# Fitting a nanobody to an aromatic site on a bacterial lipocalin

Aromatic side chains on a protein surface offer little hydrogen bonding, so a binder must cover them largely by shape while accommodating the polar groups nearby. That was the problem posed by this bacterial lipocalin/cytosolic fatty-acid binding domain-containing protein. All structures and binding outcomes here were computed, and none was measured.

Target sequence: MKHIVSLFSILTLASCSTAYLALETVQEFDINKYMGKWYEISRLPNTFEEGLEENTASYRIDDDGTIVVINEGRLINDKTKIKQAKGKAWAPDPKEPGKLKVSFFWPFSGDYWVLKVDTDYTYALVGGPTGEYLWILSRERDIDPVILEELKTYAGKLGFPVKNMISGLAN

Starting nanobody (VHH): EVQLVESGGGLVQAGGSLRLSCAASGSISRNNIMGWYRQAPGKQRVVVASIANNGNTHYSNSVKGRFTISRDNAKNTVYLQMNSLKPEDTAVYYCWLFQIYDDEYWGQGTQVTVSS

Predicted structure:
Amino acid sequence: MKHIVSLFSILTLASCSTAYLALETVQEFDINKYMGKWYEISRLPNTFEEGLEENTASYRIDDDGTIVVINEGRLINDKTKIKQAKGKAWAPDPKEPGKLKVSFFWPFSGDYWVLKVDTDYTYALVGGPTGEYLWILSRERDIDPVILEELKTYAGKLGFPVKNMISGLAN
Amino acid sequence: EVQLVESGGGLVQAGGSLRLSCAASGSISRNNIMGWYRQAPGKQRVVVASIANNGNTHYSNSVKGRFTISRDNAKNTVYLQMNSLKPEDTAVYYCWLFQIYDDEYWGQGTQVTVSS
């Protein structure tokens, strides 16, 4: 009697689990076409990029099949200084080619989920499964405003707090 | 412009315990990894334990189950509780901090000596 109620209460509390978004990642993903330089057009605020602007990410495949990650950003408070971070990325499940891990210091890693990429690999929407991380990336320092709004609308439908997105570009 | 100040080293008998502390000051990113390395005489500096801001930890195999790393994010302070100490744990212990865009910083080291 009391034990049954306690078990149901525990199961009910478990339903208040971490707010994972029901995300689908790209199922057709050519990692070779994804390589190269990407400009950060917009993002959700995050603590990794605090104090940085004009952020870029460059990717290349290493000899062992892992991805070398080079992230760069300009200090907002000292525009003469560029900060660089080097890491590695990989897809732990080949059945989920759009779900990558990124690490800047082993063994710690984060999620890098490719949510959308155009057929020519000129823009991409990347995020994490909890809705805390989101980036809009482009091969150029700009993006068609119609495409930008479409990507934000899409991310909003997925549950991302797109009202909080900020520009990754300097004025 | 990060400074790391270690404390808590010393002489202890085998089987004993010590607690190391390290406070970081200066330009500290909220996303960093702190940890401890050690260097025994004539050997290379090697990782002992590390801890990320979210509390995730890593231990070298030689210290698992005996050492516990912890941190206080509000104070930017990392701790190493060292239990069941062995003579092989004798080394200079260096506090260490890694910031993704700012690379790594080192303390001056604190001597730990474990007598048999």

Numbering runs sequentially along each chain, without an antibody scheme. The site comprised the target's loop from F104 to F108, a helix bearing T47 and F48, and a neighboring patch including L52, N71 and K83 to A85. Every swap was made in the nanobody, and each design was compared with the parent sequence, the best one so far.

## CDR3 and CDR1 at the helix and strands

With I100M+Y101A in CDR3, predicted affinity fell sharply. I100 had lain against the target's F48 and F104, and Y101 had spanned its L52, N71 and K83 to A85. The variant could not be placed reliably. Losing the broad tyrosine ring was a plausible cause, though the methionine may have contributed.

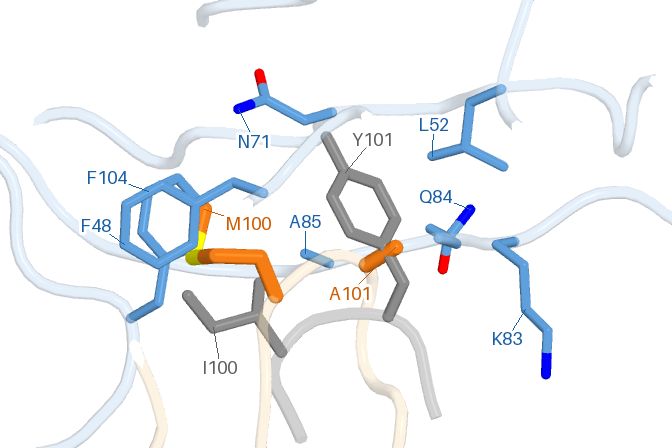
I100M+Y101A near target F48, L52, K83 and F104, with old side chains gray, new ones orange and target residues blue. Throughout, dashed lines are the polar contacts of just the one model drawn; the text follows the consensus of the predictions, so the two can differ.

F98Y+D102K came out behind in the prediction. The added hydroxyl at 98 accompanied a loss of contact with target F104, although the ring still met F105. The lysine gave up the salt bridge from D102 to target K83, putting like charges where opposite ones had paired.

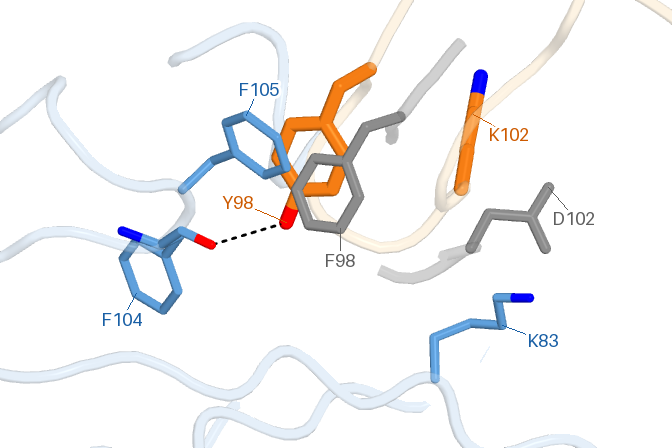
F98Y+D102K with target K83, F104 and F105.

The modelled interface improved with S29Y+R30D in CDR1. Serine had only grazed target T47, whereas tyrosine rested on both T47 and F48. Position 30 traded its salt bridge with target E50 for a backbone hydrogen bond to T47, while the binder's N31 let go of T47. The extra aromatic coverage may have outweighed these losses. This design became the parent sequence.

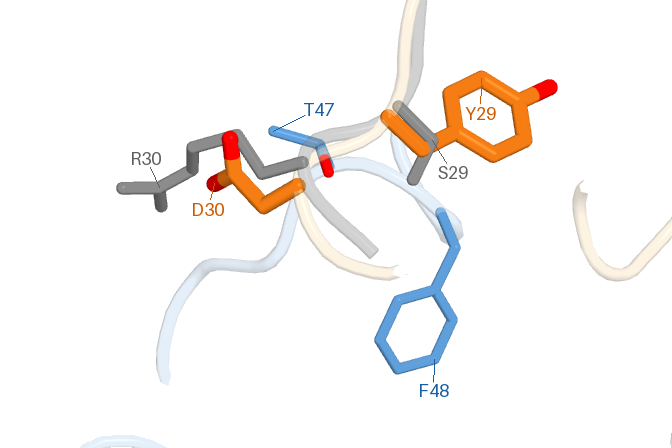
S29Y+R30D beside target T47 and F48, with the old binder laid onto the new pose.

I33Y+Y101E was expected to be a much weaker binder. CDR1's I33 had sat against target F105 and F108, but the nanobody now shifted, bringing Y33 to target P145 and L148, and E101 to I166 and the S167 backbone. Extra bulk at 33 or a charge at 101 could have disfavored the original site.

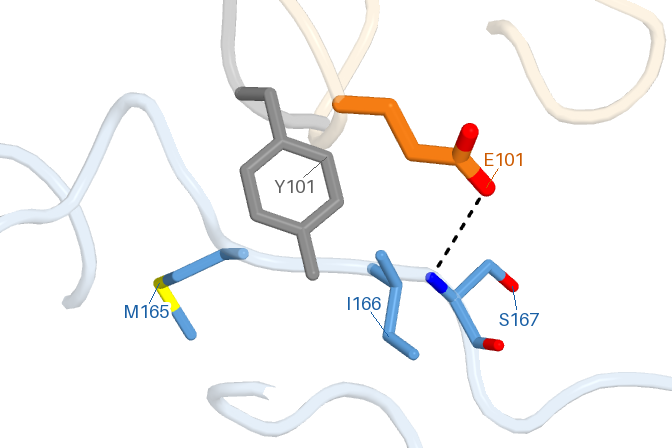
Y101E with target M165, I166 and S167, the old binder laid onto the new pose.

## Around target F105

Predicted affinity rose with W96F+E104M in CDR3, and both swaps were carried forward. The smaller ring at 96 still met target F105, and methionine settled against the same residue, which glutamate had hardly reached. A flexible, nonpolar chain probably suited that aromatic face better than a carboxylate. The binder's N31 also gained a hydrogen bond to target Y133, and Y101 reached target E72.

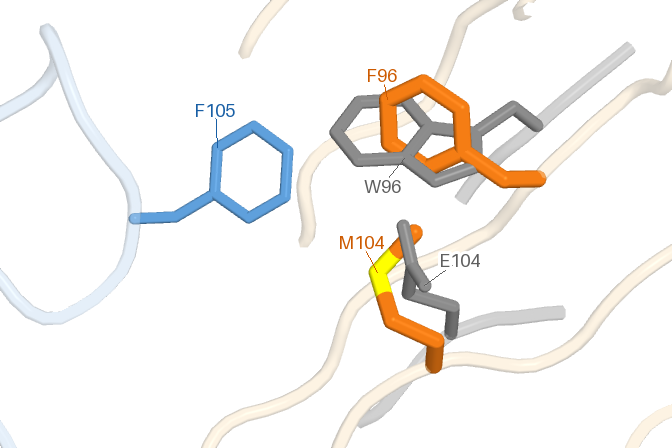
W96F+E104M around target F105.

I28Y+Q99R left the prediction essentially level, so the parent sequence stayed. Position 28 in CDR1 made no lasting target contact with either side chain. Arginine at 99 in CDR3 added a hydrogen bond to the backbone of target T47, but the binder's D30 lost its own bond to that residue.

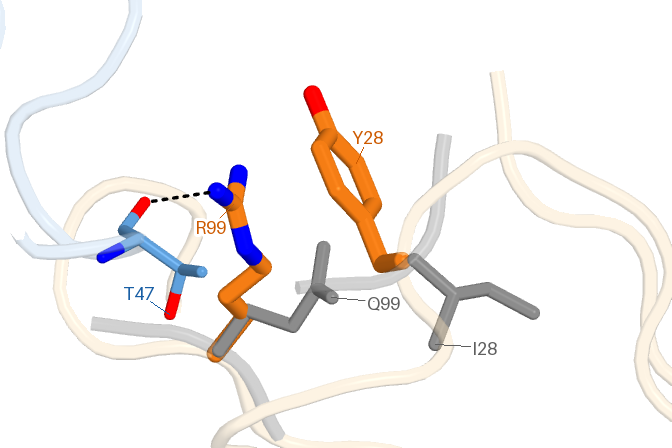
I28Y+Q99R with target T47.

Under Y29K+F98D, the modelled interface deteriorated severely. Lysine only skimmed target T47 and F48, where tyrosine had rested, and aspartate kept F105 but lost target F104. Both swaps replaced a ring with a charge beside hydrophobic surface, which probably cost packing and made water harder to shed.

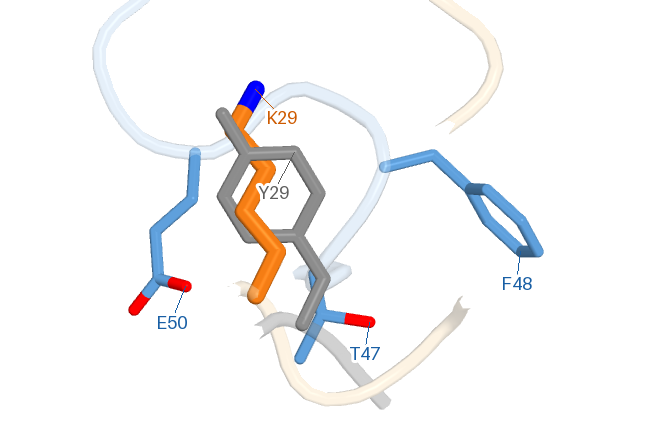
Y29K beside target T47, F48 and E50.

## CDR2 and CDR3 along the aromatic loop and strands

A52I+H58V in CDR2 came out far behind in the prediction. Isoleucine touched target F108, as alanine had, while valine exchanged histidine's contact with target W106 for one with F108 and kept P107. The binder's N56 lost F108, suggesting that the branched side chains crowded this ring.

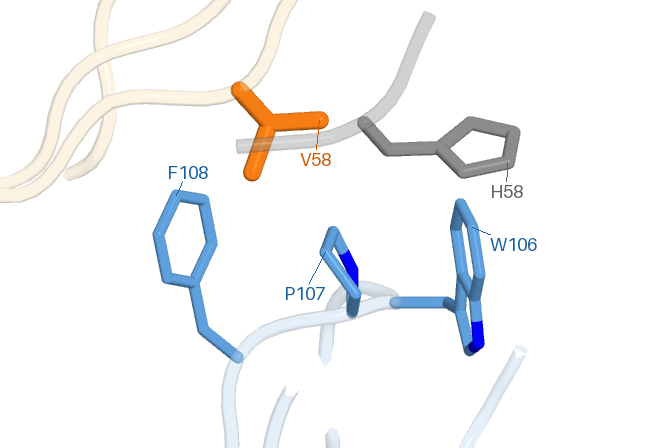
H58V with target W106, P107 and F108.

Predicted affinity dropped steeply for A52L+Y101D, which yielded no dependable binding geometry. Leucine again enlarged the small residue facing target F108, and a short, charged aspartate was unlikely to cover the patch that tyrosine had spanned. Either could have been responsible.

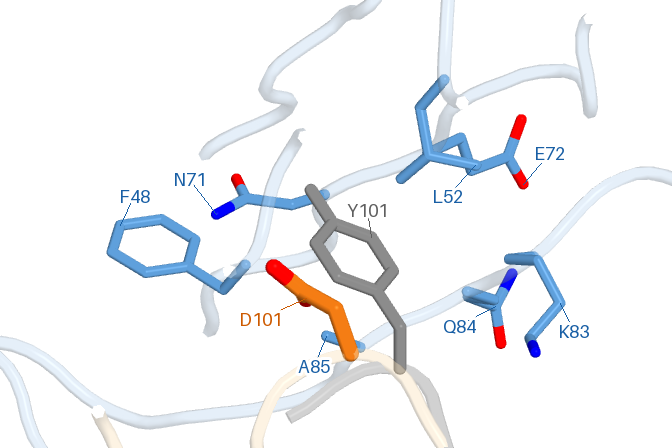
Y101D near target F48, L52, N71 and K83, with the variant laid onto the earlier design's pose.

F96Y+F98R was likewise expected to bind far more weakly, and its placement was uncertain. The two phenylalanines had shared target F105, with F98 also covering F104. A hydroxyl and a guanidinium group may have lacked polar partners there.

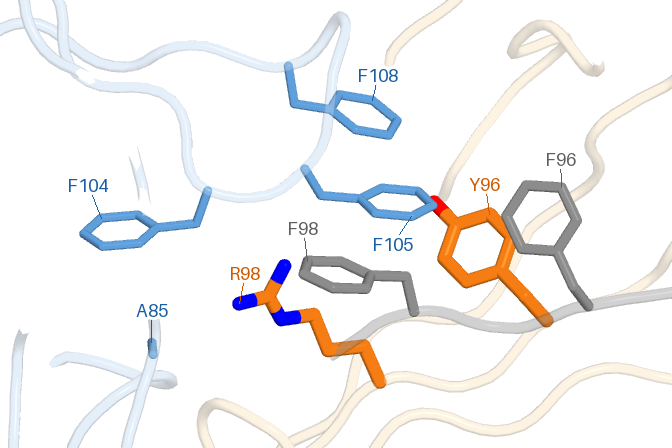
F96Y+F98R with target A85, F104, F105 and F108.

The modelled interface deteriorated with Y101M+M104N. Methionine at 101 retained most of tyrosine's neighbors, losing target Q84, while the shorter, polar asparagine at the binder's 104 no longer held target F105. Nonpolar bulk thus seemed able to fill part of the tyrosine's role.

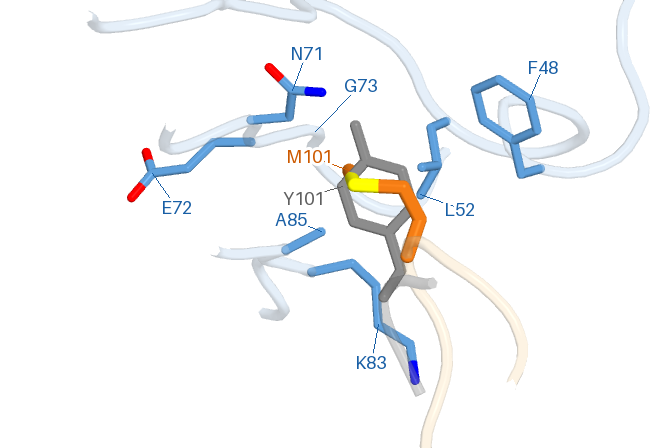
Y101M among target F48, L52, N71, E72, K83 and A85.

F96L+Y101H fell far behind in the prediction, and the nanobody moved on the target. Leucine still touched target F105. Histidine hydrogen-bonded to the backbone of target F48 but missed N71 and E72, and the binder's N31 lost its bond to target Y133. The smaller ring apparently could not span the patch.

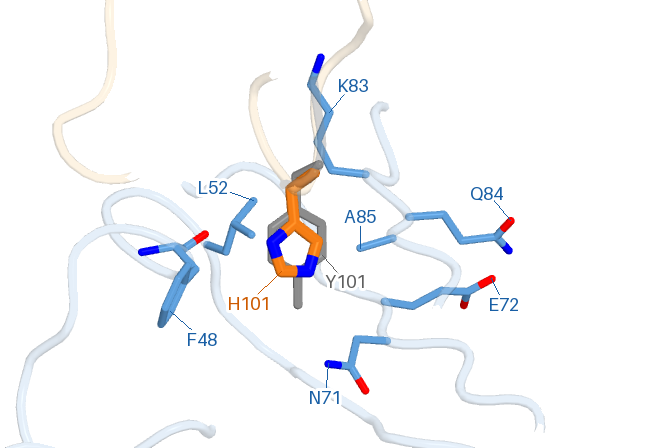
Y101H with target F48, L52, N71, E72 and K83 to A85.

## The rim and the adjoining loop contacts

N32D+Q99R was expected to be a stronger binder and became the parent sequence. Neither position, in CDR1 and CDR3 respectively, held a steady target contact before or after. The binder's N31 gained target F48, while D30 largely withdrew from T47. These contacts did not explain the gain, although the new opposite charges might have helped organize the loops.

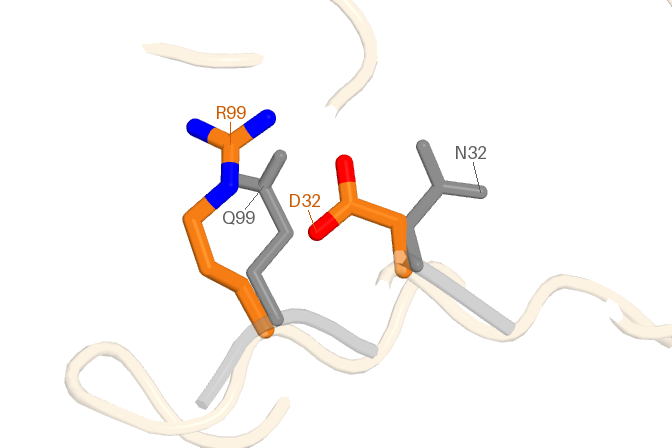
N32D+Q99R, with no target residue close enough to be drawn.

With S50G+F96L, predicted affinity fell a long way. Glycine in CDR2 nearly abandoned target F108, which serine had contacted, and leucine again met target F105 without an aromatic face. Both swaps removed material, perhaps loosening the fit around these rings.

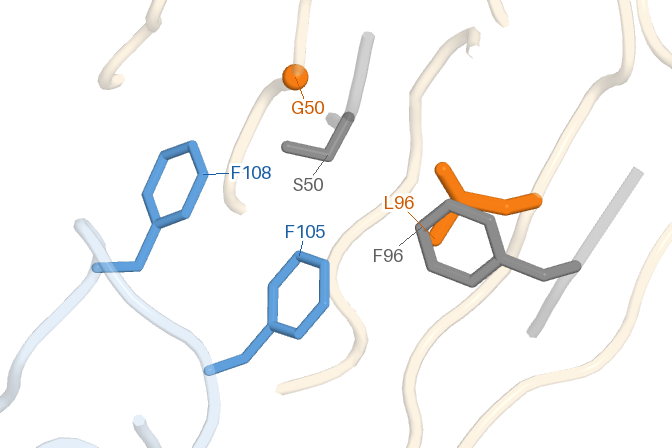
S50G+F96L with target F105 and F108.

N54S+F98W came out behind in the prediction. Position 54 in CDR2 remained clear of the target. Tryptophan kept both target F104 and F105, but the binder's Y101 lost target E72, hinting that the larger ring nudged CDR3 out of place.

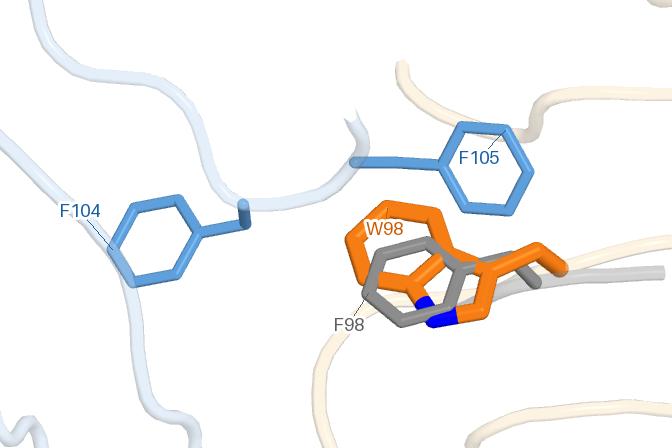
F98W against target F104 and F105.

The modelled interface was about unchanged by N56D+H58Y in CDR2, which was not carried forward. Aspartate met target F108 as asparagine had, and tyrosine took over histidine's place on target W106 and P107. Similar shapes appeared to serve equally well here.

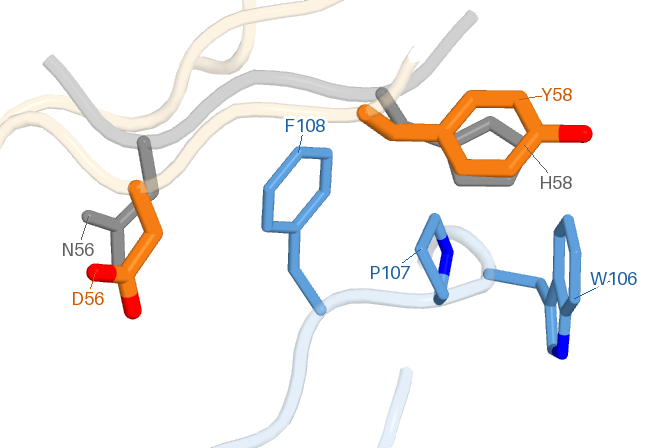
N56D+H58Y with target W106, P107 and F108.

D30F+Y101H lowered predicted affinity greatly. Aspartate had only brushed target T47, and phenylalanine found no stable partner. Histidine again bonded to the backbone of target F48 while missing N71 and E72, and the binder's Y29 lost target T47. The repeated pattern cast suspicion on histidine, although it was never tested alone.

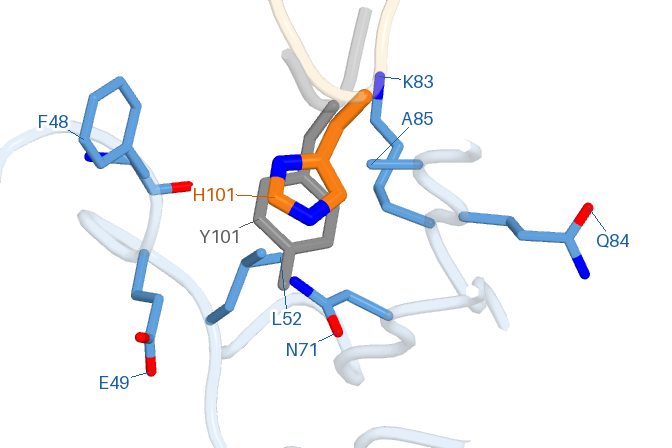
Y101H with target F48, L52, N71 and K83 to A85.

## The whole interface

The best design carried S29Y+R30D+N32D+W96F+Q99R+E104M. It came out far ahead of the starting nanobody in the prediction, with a confidently modelled interface.

Final sequence: EVQLVESGGGLVQAGGSLRLSCAASGSIYDNDIMGWYRQAPGKQRVVVASIANNGNTHYSNSVKGRFTISRDNAKNTVYLQMNSLKPEDTAVYYCFLFRIYDDMYWGQGTQVTVSS

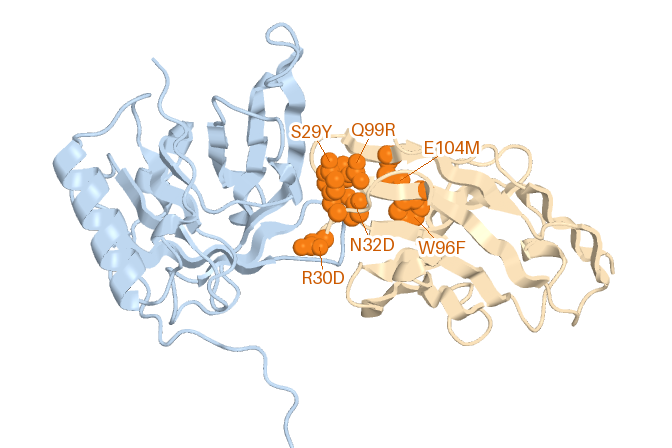
The final complex, with the target pale blue, the binder pale orange and side chains that differ from the start shown as orange spheres.

Because swaps came in pairs, the preferences at single positions remain inferences. The predictions favored broad, mostly nonpolar coverage in CDR3: Y101 across the patch from target F48 to the strands, I100 against target F48 and F104, and F96, F98 and M104 around target F105. In CDR1 they favored a ring at 29 over target T47 and F48, with I33 against target F105 and F108. CDR2 appeared to need small side chains at 50 and 52 beside target F108, and a ring at 58 over target W106 and P107. The binder's D102 and N31 supplied polar links to target K83 and Y133.

The predictions argued against designs that replaced Y101, put charge at 98 or enlarged it, placed leucine at 96, added bulk at 52, stripped 50 to glycine or reversed the charge facing target K83.